Antibody mutations against an HTH gntR-type domain-containing protein

An arginine, with its long hydrocarbon stem and positively charged tip, sits beside an isoleucine on a helix of the target, an HTH gntR-type domain-containing protein. The binder is an antibody Fv. Every structure and binding effect here comes from computed models of the complex, not from measurement.

Target sequence: MVPTEGNTVPPRYRYEQIADDLAERIASGEFAPGSKLPSRRELIEHYGVTEPVIDRAMQILRIKGITETLPGVGVFVAE

Starting design: VH: EVQLQQSGAELVKPGASVKLSCKASGYTFTDYEMHWVKQRPGRGLEWIGRINPYLGKTKYNEKFKSKATLTVDKPSSTAYMQLSSLTSEDSAVYYCAREGDPLDVAFDYWGQGTTLTVSS VL: QAVVTQESALTTSPGETVTLTCRSSTGAVTTSNGANWVQEKPDHLFTGLIGGTSNRLPGVPARFSGSLIGNKAALTITGAQTEDEAIYFCALQYSNLWVFGGGTKLTVL

Modelled complex:
Amino acid sequence: MVPTEGNTVPPRYRYEQIADDLAERIASGEFAPGSKLPSRRELIEHYGVTEPVIDRAMQILRIKGITETLPGVGVFVAE
Amino acid sequence: EVQLQQSGAELVKPGASVKLSCKASGYTFTDYEMHWVKQRPGRGLEWIGRINPYLGKTKYNEKFKSKATLTVDKPSSTAYMQLSSLTSEDSAVYYCAREGDPLDVAFDYWGQGTTLTVSS
Amino acid sequence: QAVVTQESALTTSPGETVTLTCRSSTGAVTTSNGANWVQEKPDHLFTGLIGGTSNRLPGVPARFSGSLIGNKAALTITGAQTEDEAIYFCALQYSNLWVFGGGTKLTVL
Repeated sequence: MVPTEGNTVPPRYRYEQIADDLAERIASGEFAPGSKLPSRRELIEHYGVTEPVIDRAMQILRIKGITETLPGVGVFVAE
Repeated sequence: EVQLQQSGAELVKPGASVKLSCKASGYTFTDYEMHWVKQRPGRGLEWIGRINPYLGKTKYNEKFKSKATLTVDKPSSTAYMQLSSLTSEDSAVYYCAREGDPLDVAFDYWGQGTTLTVSS
Repeated sequence: QAVVTQESALTTSPGETVTLTCRSSTGAVTTSNGANWVQEKPDHLFTGLIGGTSNRLPGVPARFSGSLIGNKAALTITGAQTEDEAIYFCALQYSNLWVFGGGTKLTVL
């Protein structure tokens, strides 16, 4: 995934766009605090990308504290 | 290429503190958690803890909670571990190891290790 | 606290298939334990091989594979090579706390 060079704004990778979109959907209330996010497979289908792209987007959300992962259970919106 | 460059060997007295460093390069430092691991001869490896470099949040092995303090300096892309109240039991080689991209890949790239000797 | 147990030593020959195992004192190893496999060569040269039970890391030769076999995590080397002589550690997570096994010294004769 290689960004396209722009004039005034740095290029955005697809996984960054997806992370931002999910963050906005969470902030808008589509997914309530403490609720479970769609599965990896559902996110792949929704965004039309490959598994590594979704994994990278979800890692960004996790590292920023927007989501929390419960191993074997799923990914949840942080409280 | 991802590299983790650790600080040089330390020789310290019991009761002192030491701060070990792990400088990351070849990736965006704040995008990956950093783990710290202790190795003593015949004792294998012990997980000390991890730090989220974006938020500064830490998680520790209970055994090390009062011994180790993990911090980061974002501008220099450097993770630190301070070890306090040193005893001979703290003599070991200490490693930093980066958490990877797929879920539950905890130890993809390793530093070269820092040898700490606590001599009385 | 959980104890993670590995064979202390194994011997194999070039071209043979060898399997190293990683057992948990708390019960069967599952994908929730996110098994990692790490190789140590002289002098303190550590390299990640496998994470999340079966995810081979970039640059790791295809002869290394991770799986669950019975109640244990397993690292299989299909067609062992002399450079695979090393110490192999597994690590299992328990509620985001990691525990290493004692390591397996693999000798390739």

Binder residues carry H: for the heavy chain or L: for the light chain, and target residues have no prefix. Numbering is sequential along each chain. Each candidate is made from, and compared with, the best design so far, called the reference.

1. Q: Does the candidate with H:N52M, H:P53A, H:G100L and L:S32L gain or lose predicted affinity? A: It loses affinity. The mutations span CDR-H2, CDR-H3 and CDR-L1. Neither this candidate nor the starting design is placed reliably on the target, so contacts cannot explain the loss. The starting design remains the reference.

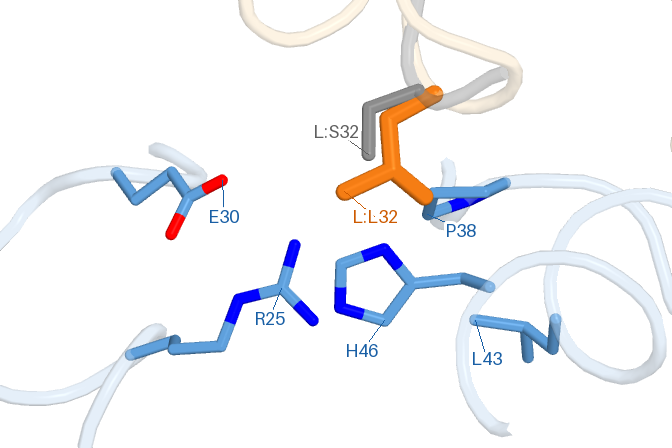
L:S32L is shown with the old binder laid onto the new pose, the old side chain gray, the new one orange, and target Arg25, Glu30, Pro38, Leu43 and His46 blue. Here and below, any dashes link polar atoms that lie close in one sampled model; the text goes by what most predictions agree on, which may be fewer bonds.

2. Q: If H:Y32W were the only difference from the reference, would predicted binding remain the same? A: Yes, about the same. A larger aromatic ring in CDR-H1 leaves the binding geometry uncertain, and the mutation is not kept.

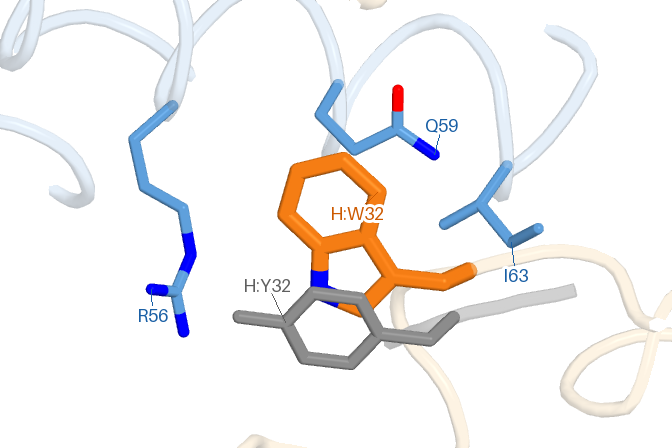
H:Y32W is shown with target Arg56, Gln59 and Ile63.

3. Q: Weaker or stronger: the binder with H:E33F? A: Far stronger, by prediction. The complex now has a credible arrangement, with H:Phe33 of CDR-H1 lying against Arg62 and Ile63. Glutamate might seem the natural partner for arginine, but the arginine's stem and the neighboring isoleucine probably form a greasy patch that suits a nonpolar group better than a charge. This candidate becomes the reference.

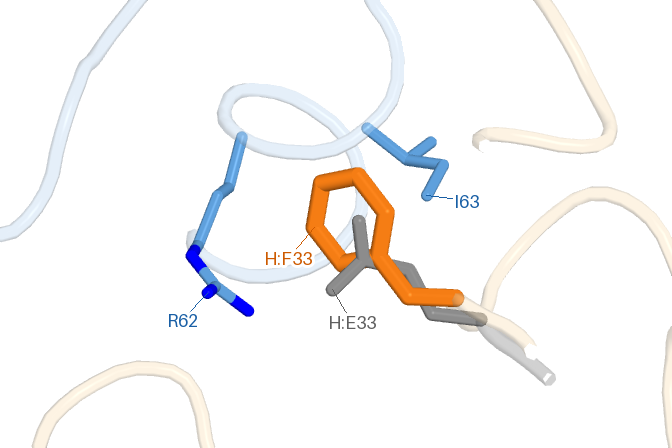
H:E33F is shown with target Arg62 and Ile63.

4. Q: Label H:P102Y as a gain, a loss or neutral for predicted binding. A: Gain. In CDR-H3, H:Pro102 rests on Asp55 and Met58 and makes a backbone hydrogen bond to Thr69. Tyrosine keeps these contacts, reaches Gln59 and Val75, and adds a backbone hydrogen bond to Gln59. Its ring plausibly fills more of the space between the target's helix and strands, while removing proline frees the backbone. The mutation is carried forward.

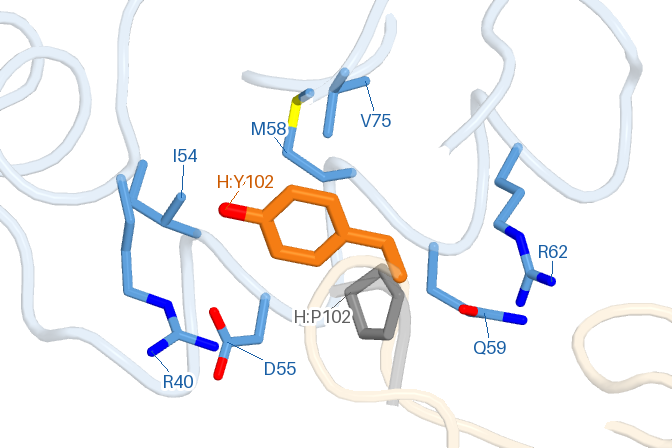
H:P102Y is shown with target residues including Asp55, Met58, Gln59 and Val75.

5. Q: Is the H:G100L candidate expected to gain or lose affinity? A: It is expected to lose affinity. H:Gly100 in CDR-H3 only grazes Gln59, and leucine finds no lasting contact. The loop may need glycine's small size or flexibility, and glycine stays.

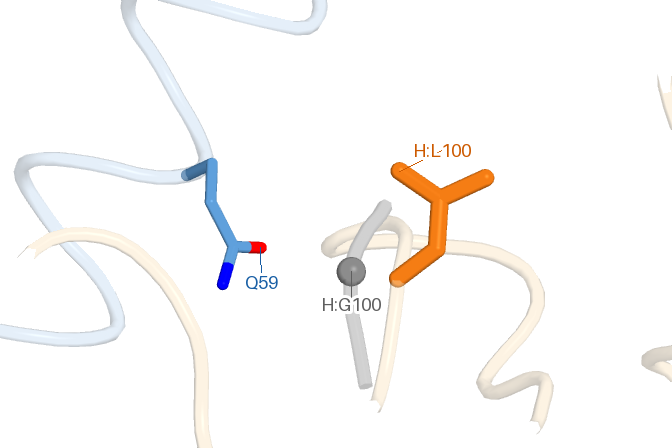
H:G100L is shown with target Gln59.

6. Q: With H:L103I, H:V105L, L:G34S and L:Q93Y together, would modelled binding remain the same? A: No, it would increase. In CDR-H3, H:Ile103 leans on Arg40 as leucine did, while H:Leu105 trades valine's faint touch on Arg62 for packing against Thr69 and Pro71. L:Ser34 in CDR-L1 and L:Tyr93 in CDR-L3 also settle against Pro71, where their predecessors made little or no contact, and L:Ser32 gains a hydrogen bond to its backbone. Enclosing this loop proline may explain the gain, though no single mutation can be credited. All four enter the reference.

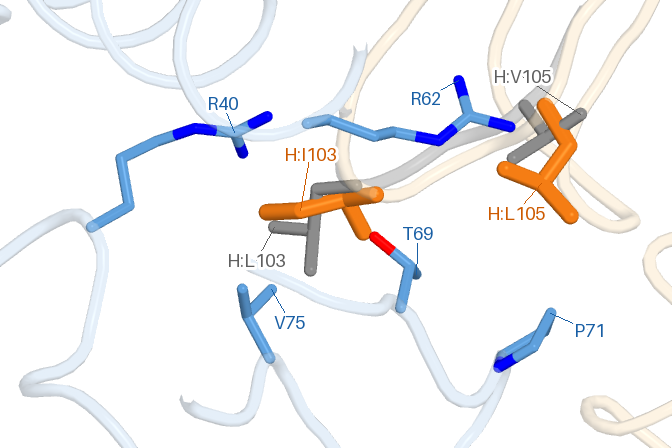
H:L103I and H:V105L are shown with target Arg40, Arg62, Thr69, Pro71 and Val75.

7. Q: Weaker or stronger: the binder with H:T30G, H:Y32S, H:L105Y and L:Y93F? A: Far weaker in the prediction. H:Ser32 loses the packing that tyrosine made on Gln59, while H:Gly30 and L:Phe93 preserve the old contacts. H:Tyr105 adds contact with Arg62 and a hydrogen bond to the Thr69 backbone. The lost CDR-H1 ring or extra CDR-H3 bulk could be responsible, but the effects cannot be separated. None is kept.

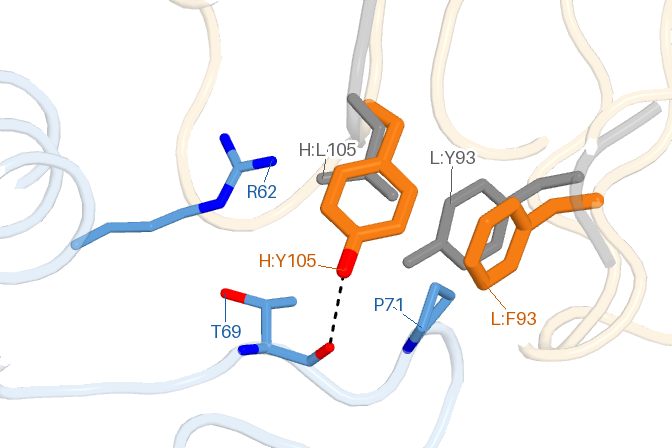
H:L105Y and L:Y93F are shown with target Arg62, Thr69 and Pro71.

8. Q: Label H:Y102W as a predicted gain, loss or neutral change. A: Neutral. Tryptophan reaches Arg40 and Leu43 and hydrogen-bonds to Asp55, and H:Asp101 gains a backbone hydrogen bond to Arg62. However, the backbone bond to Gln59 disappears. The site seems to accept a larger ring without rewarding it, so tyrosine stays.

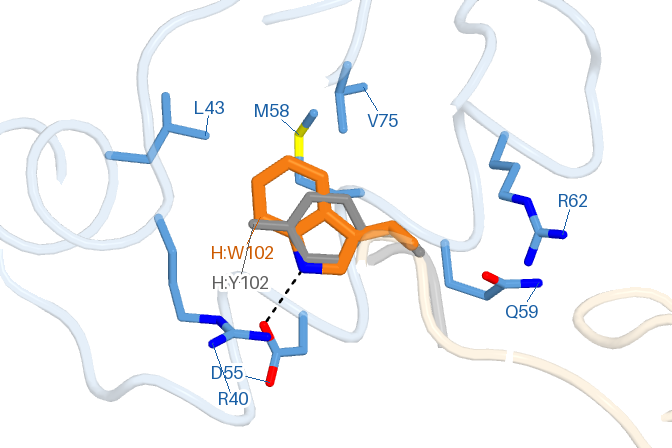
H:Y102W is shown with target residues including Arg40, Leu43, Asp55, Met58 and Val75.

9. Q: Does the H:T30I candidate gain or lose computed affinity? A: Neither; it is about unchanged. Threonine and isoleucine both merely brush Ile63, so this CDR-H1 position is probably too peripheral for added hydrophobicity to help. The reference stands.

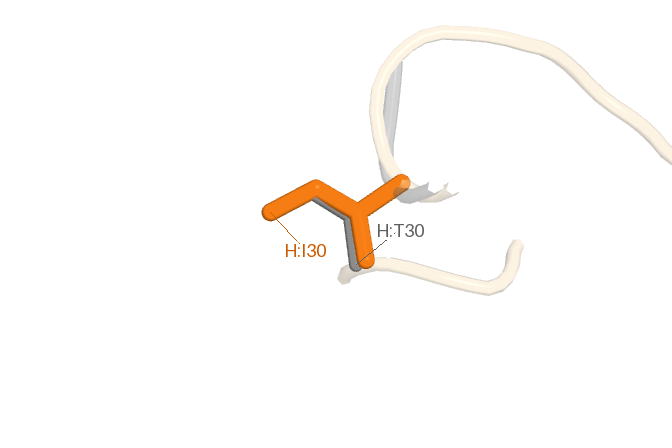
H:T30I is shown with no target residue close enough to be drawn.

10. Q: If L:Y93A were the only difference, would predicted binding remain the same? A: Yes, roughly. Alanine gives up the ring's contact with Pro71, and the hydrogen bond from L:Ser32 to that proline's backbone also goes. Both appear dispensable, perhaps because H:Leu105 and L:Ser34 still cover Pro71. The reference keeps tyrosine.

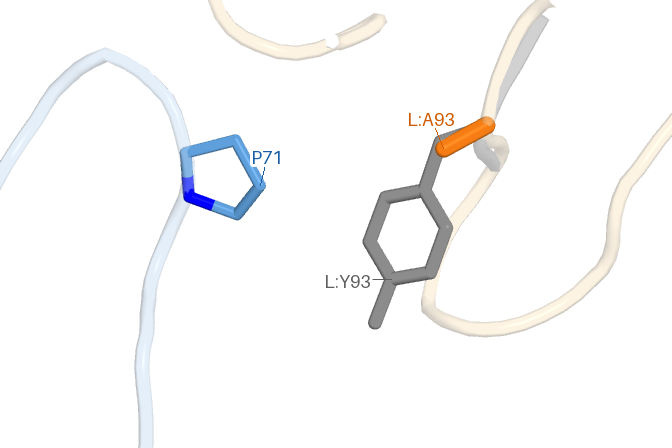
L:Y93A is shown with target Pro71.

11. Q: Weaker or stronger: the binder with H:F33L? A: Neither, as modelled. Leucine holds Ile63 but lets go of Arg62, and H:Arg50 no longer sits close to that like charge. Less repulsion may offset less packing, or nonpolar cover of Ile63 may be what chiefly matters. Phenylalanine is retained.

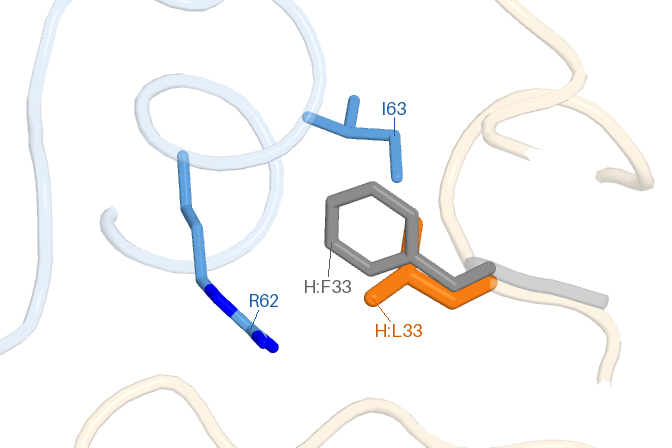
H:F33L is shown with target Arg62 and Ile63.

12. Q: Label the candidate with H:F33Y, H:N52Q, H:L105F and L:S32G as gain, loss or neutral. A: A large predicted loss. H:Tyr33 and H:Gln52 keep the earlier contacts, H:Phe105 adds Arg62, and H:Asp101 gains a backbone hydrogen bond to Arg62. Meanwhile L:Gly32 loses the hydrogen bond to Pro71, and H:Tyr32 comes away from Gln59. Three enlarged side chains may disturb the fit, but no cause is isolated. The reference is unchanged.

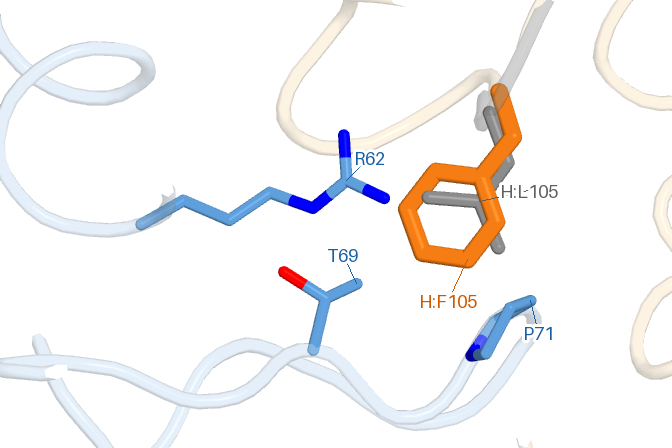
H:L105F is shown with target Arg62, Thr69 and Pro71.

13. Q: Does the H:L55Y candidate gain or lose predicted affinity? A: Neither; it stays about level. H:Leu55 in CDR-H2 skims Ile63, Lys64 and Gly65, whereas tyrosine lies against Lys64 and hydrogen-bonds to its backbone. At the rim of the site, such contacts may do little more than replace those with water. Leucine stays.

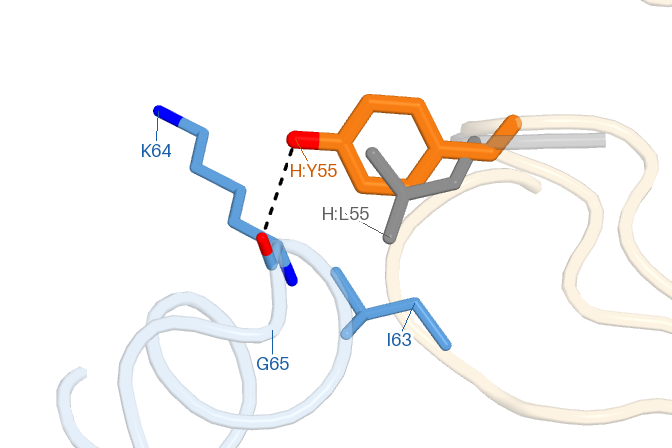
H:L55Y is shown with target Ile63, Lys64 and Gly65.

14. Q: With H:L55F alone, would computed binding remain the same? A: Yes, about the same. Phenylalanine also rests on Lys64, without the hydrogen bond. Three side chains now perform alike here, which suggests a tolerant position. The mutation is not adopted.

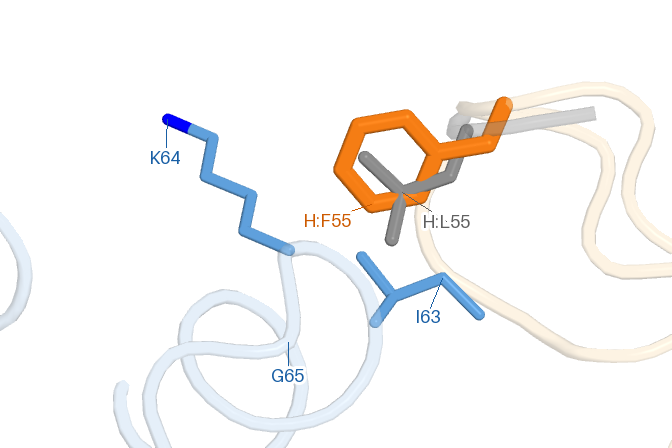
H:L55F is shown with target Ile63, Lys64 and Gly65.

15. Q: Weaker or stronger: the binder with H:L55I, H:G100H, H:Y102F and L:T31A? A: It is predicted to be far weaker. H:Ile55, H:His100 and L:Ala31 make only glancing contacts, like the residues they replace. H:Phe102 keeps the ring's packing but loses the backbone hydrogen bond to Gln59, and L:Ser32 loses its bond to Pro71. Candidate 5 makes the replacement of glycine a suspect, though the other mutations may contribute. All are dropped.

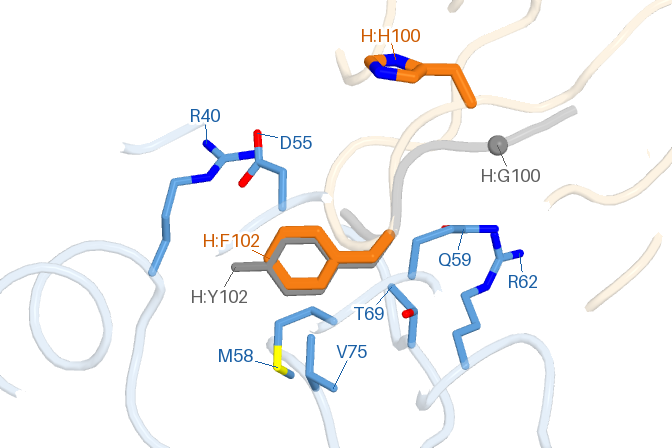
H:Y102F and H:G100H are shown with target residues including Asp55, Met58, Gln59, Thr69 and Val75.

16. Q: Label the candidate with H:T30I, H:F33E, L:S34I and L:Y93M as gain, loss or neutral. A: A large loss in modelled binding. H:Glu33 meets Ile63 but not Arg62, L:Met93 leaves Pro71, and H:Leu105 loses both Thr69 and Pro71. H:Ile30 and L:Ile34 keep the previous contacts. New hydrogen bonds from H:Tyr32 to Arg56 and H:Tyr102 to Asp55 do not compensate, nor does the separation of H:Arg50 from Arg62. Candidate 3 points to the returning glutamate as a likely contributor. The reference stands.

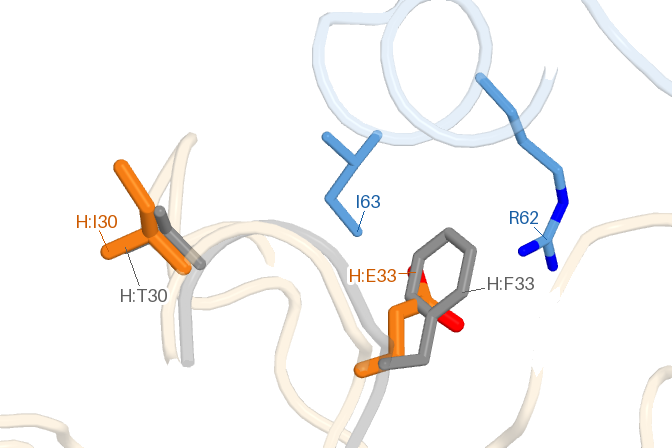
H:F33E and H:T30I are shown with target Arg62 and Ile63.

17. Q: Does the candidate with H:D31G, H:Y32R, H:Y102L and L:S32M gain or lose predicted affinity? A: It loses affinity. H:Gly31 lacks aspartate's salt bridge to Arg56, and H:Arg32 only brushes Gln59, where tyrosine packed. H:Leu102 rests on Met58 and Thr69 but loses Asp55, Val75 and the backbone hydrogen bonds. L:Met32 swaps the bond to Pro71 for contact with Val73. Any of these could matter, and none is carried forward.

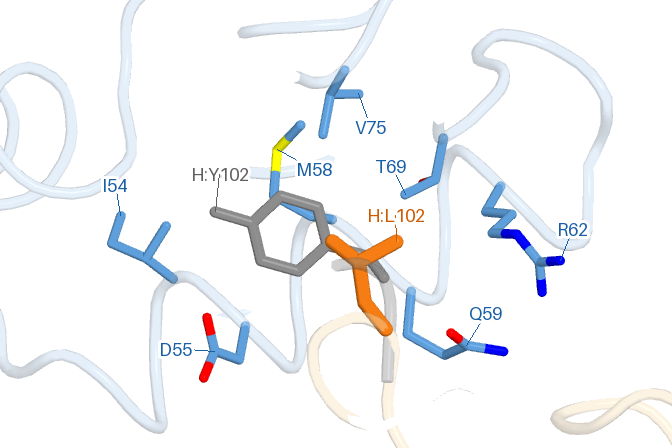
H:Y102L is shown with target residues including Asp55, Met58, Gln59, Thr69 and Val75.

18. Q: If H:Y54V were the only difference, would predicted binding remain the same? A: No, it would decrease. H:Tyr54 in CDR-H2 spans Ile63 and Lys64, while valine reaches only Ile63. A new contact between H:Pro53 and Ile63 does not make up the difference, suggesting that the ring's reach along the helix matters. Tyrosine stays.

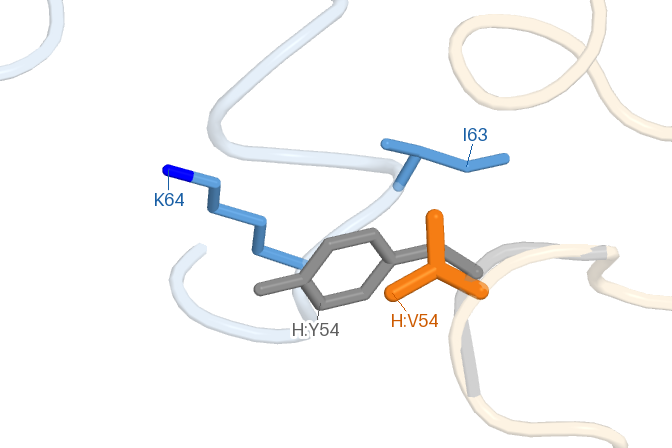
H:Y54V is shown with target Ile63 and Lys64.

The best design overall is candidate 6, carrying H:E33F, H:P102Y, H:L103I, H:V105L, L:G34S and L:Q93Y. Its interface is modelled with confidence, and its predicted binding is far better than that of the starting design.

Final design: VH: EVQLQQSGAELVKPGASVKLSCKASGYTFTDYFMHWVKQRPGRGLEWIGRINPYLGKTKYNEKFKSKATLTVDKPSSTAYMQLSSLTSEDSAVYYCAREGDYIDLAFDYWGQGTTLTVSS VL: QAVVTQESALTTSPGETVTLTCRSSTGAVTTSNSANWVQEKPDHLFTGLIGGTSNRLPGVPARFSGSLIGNKAALTITGAQTEDEAIYFCALYYSNLWVFGGGTKLTVL

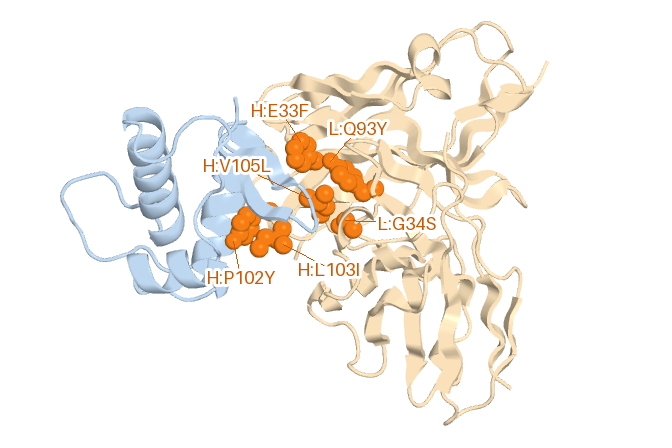
The whole final complex is shown with the target pale blue, the binder pale orange, and side chains that differ from the start as orange spheres.

The predictions favor a binder that covers Arg62 and Ile63 with nonpolar surface. Phenylalanine at H:33 does this, and leucine serves about as well by covering Ile63 alone. Tyrosine at H:54 extends the cover to Lys64. Around this patch, H:Asn52 hydrogen-bonds to the Ile63 backbone, H:Tyr32 rests on Gln59, and H:Glu99 and H:Asp31 form salt bridges with Arg62 and Arg56 respectively, although the separate worth of these contacts is unknown.

In CDR-H3, the predictions favor glycine at H:100 and tyrosine or tryptophan at H:102, against Asp55, Met58 and Val75. They also favor, as a group, H:Ile103 on Arg40 and H:Leu105, L:Ser34 and L:Tyr93 around Pro71, though that last ring is dispensable. They argue against glutamate at H:33, bulk at H:100 and shortening H:54 to valine. Aromatic rings at H:105 are doubtful, having appeared only in combinations that fare badly. The substitutions tried singly at H:30 and H:55 bring no predicted benefit, even when they add contacts.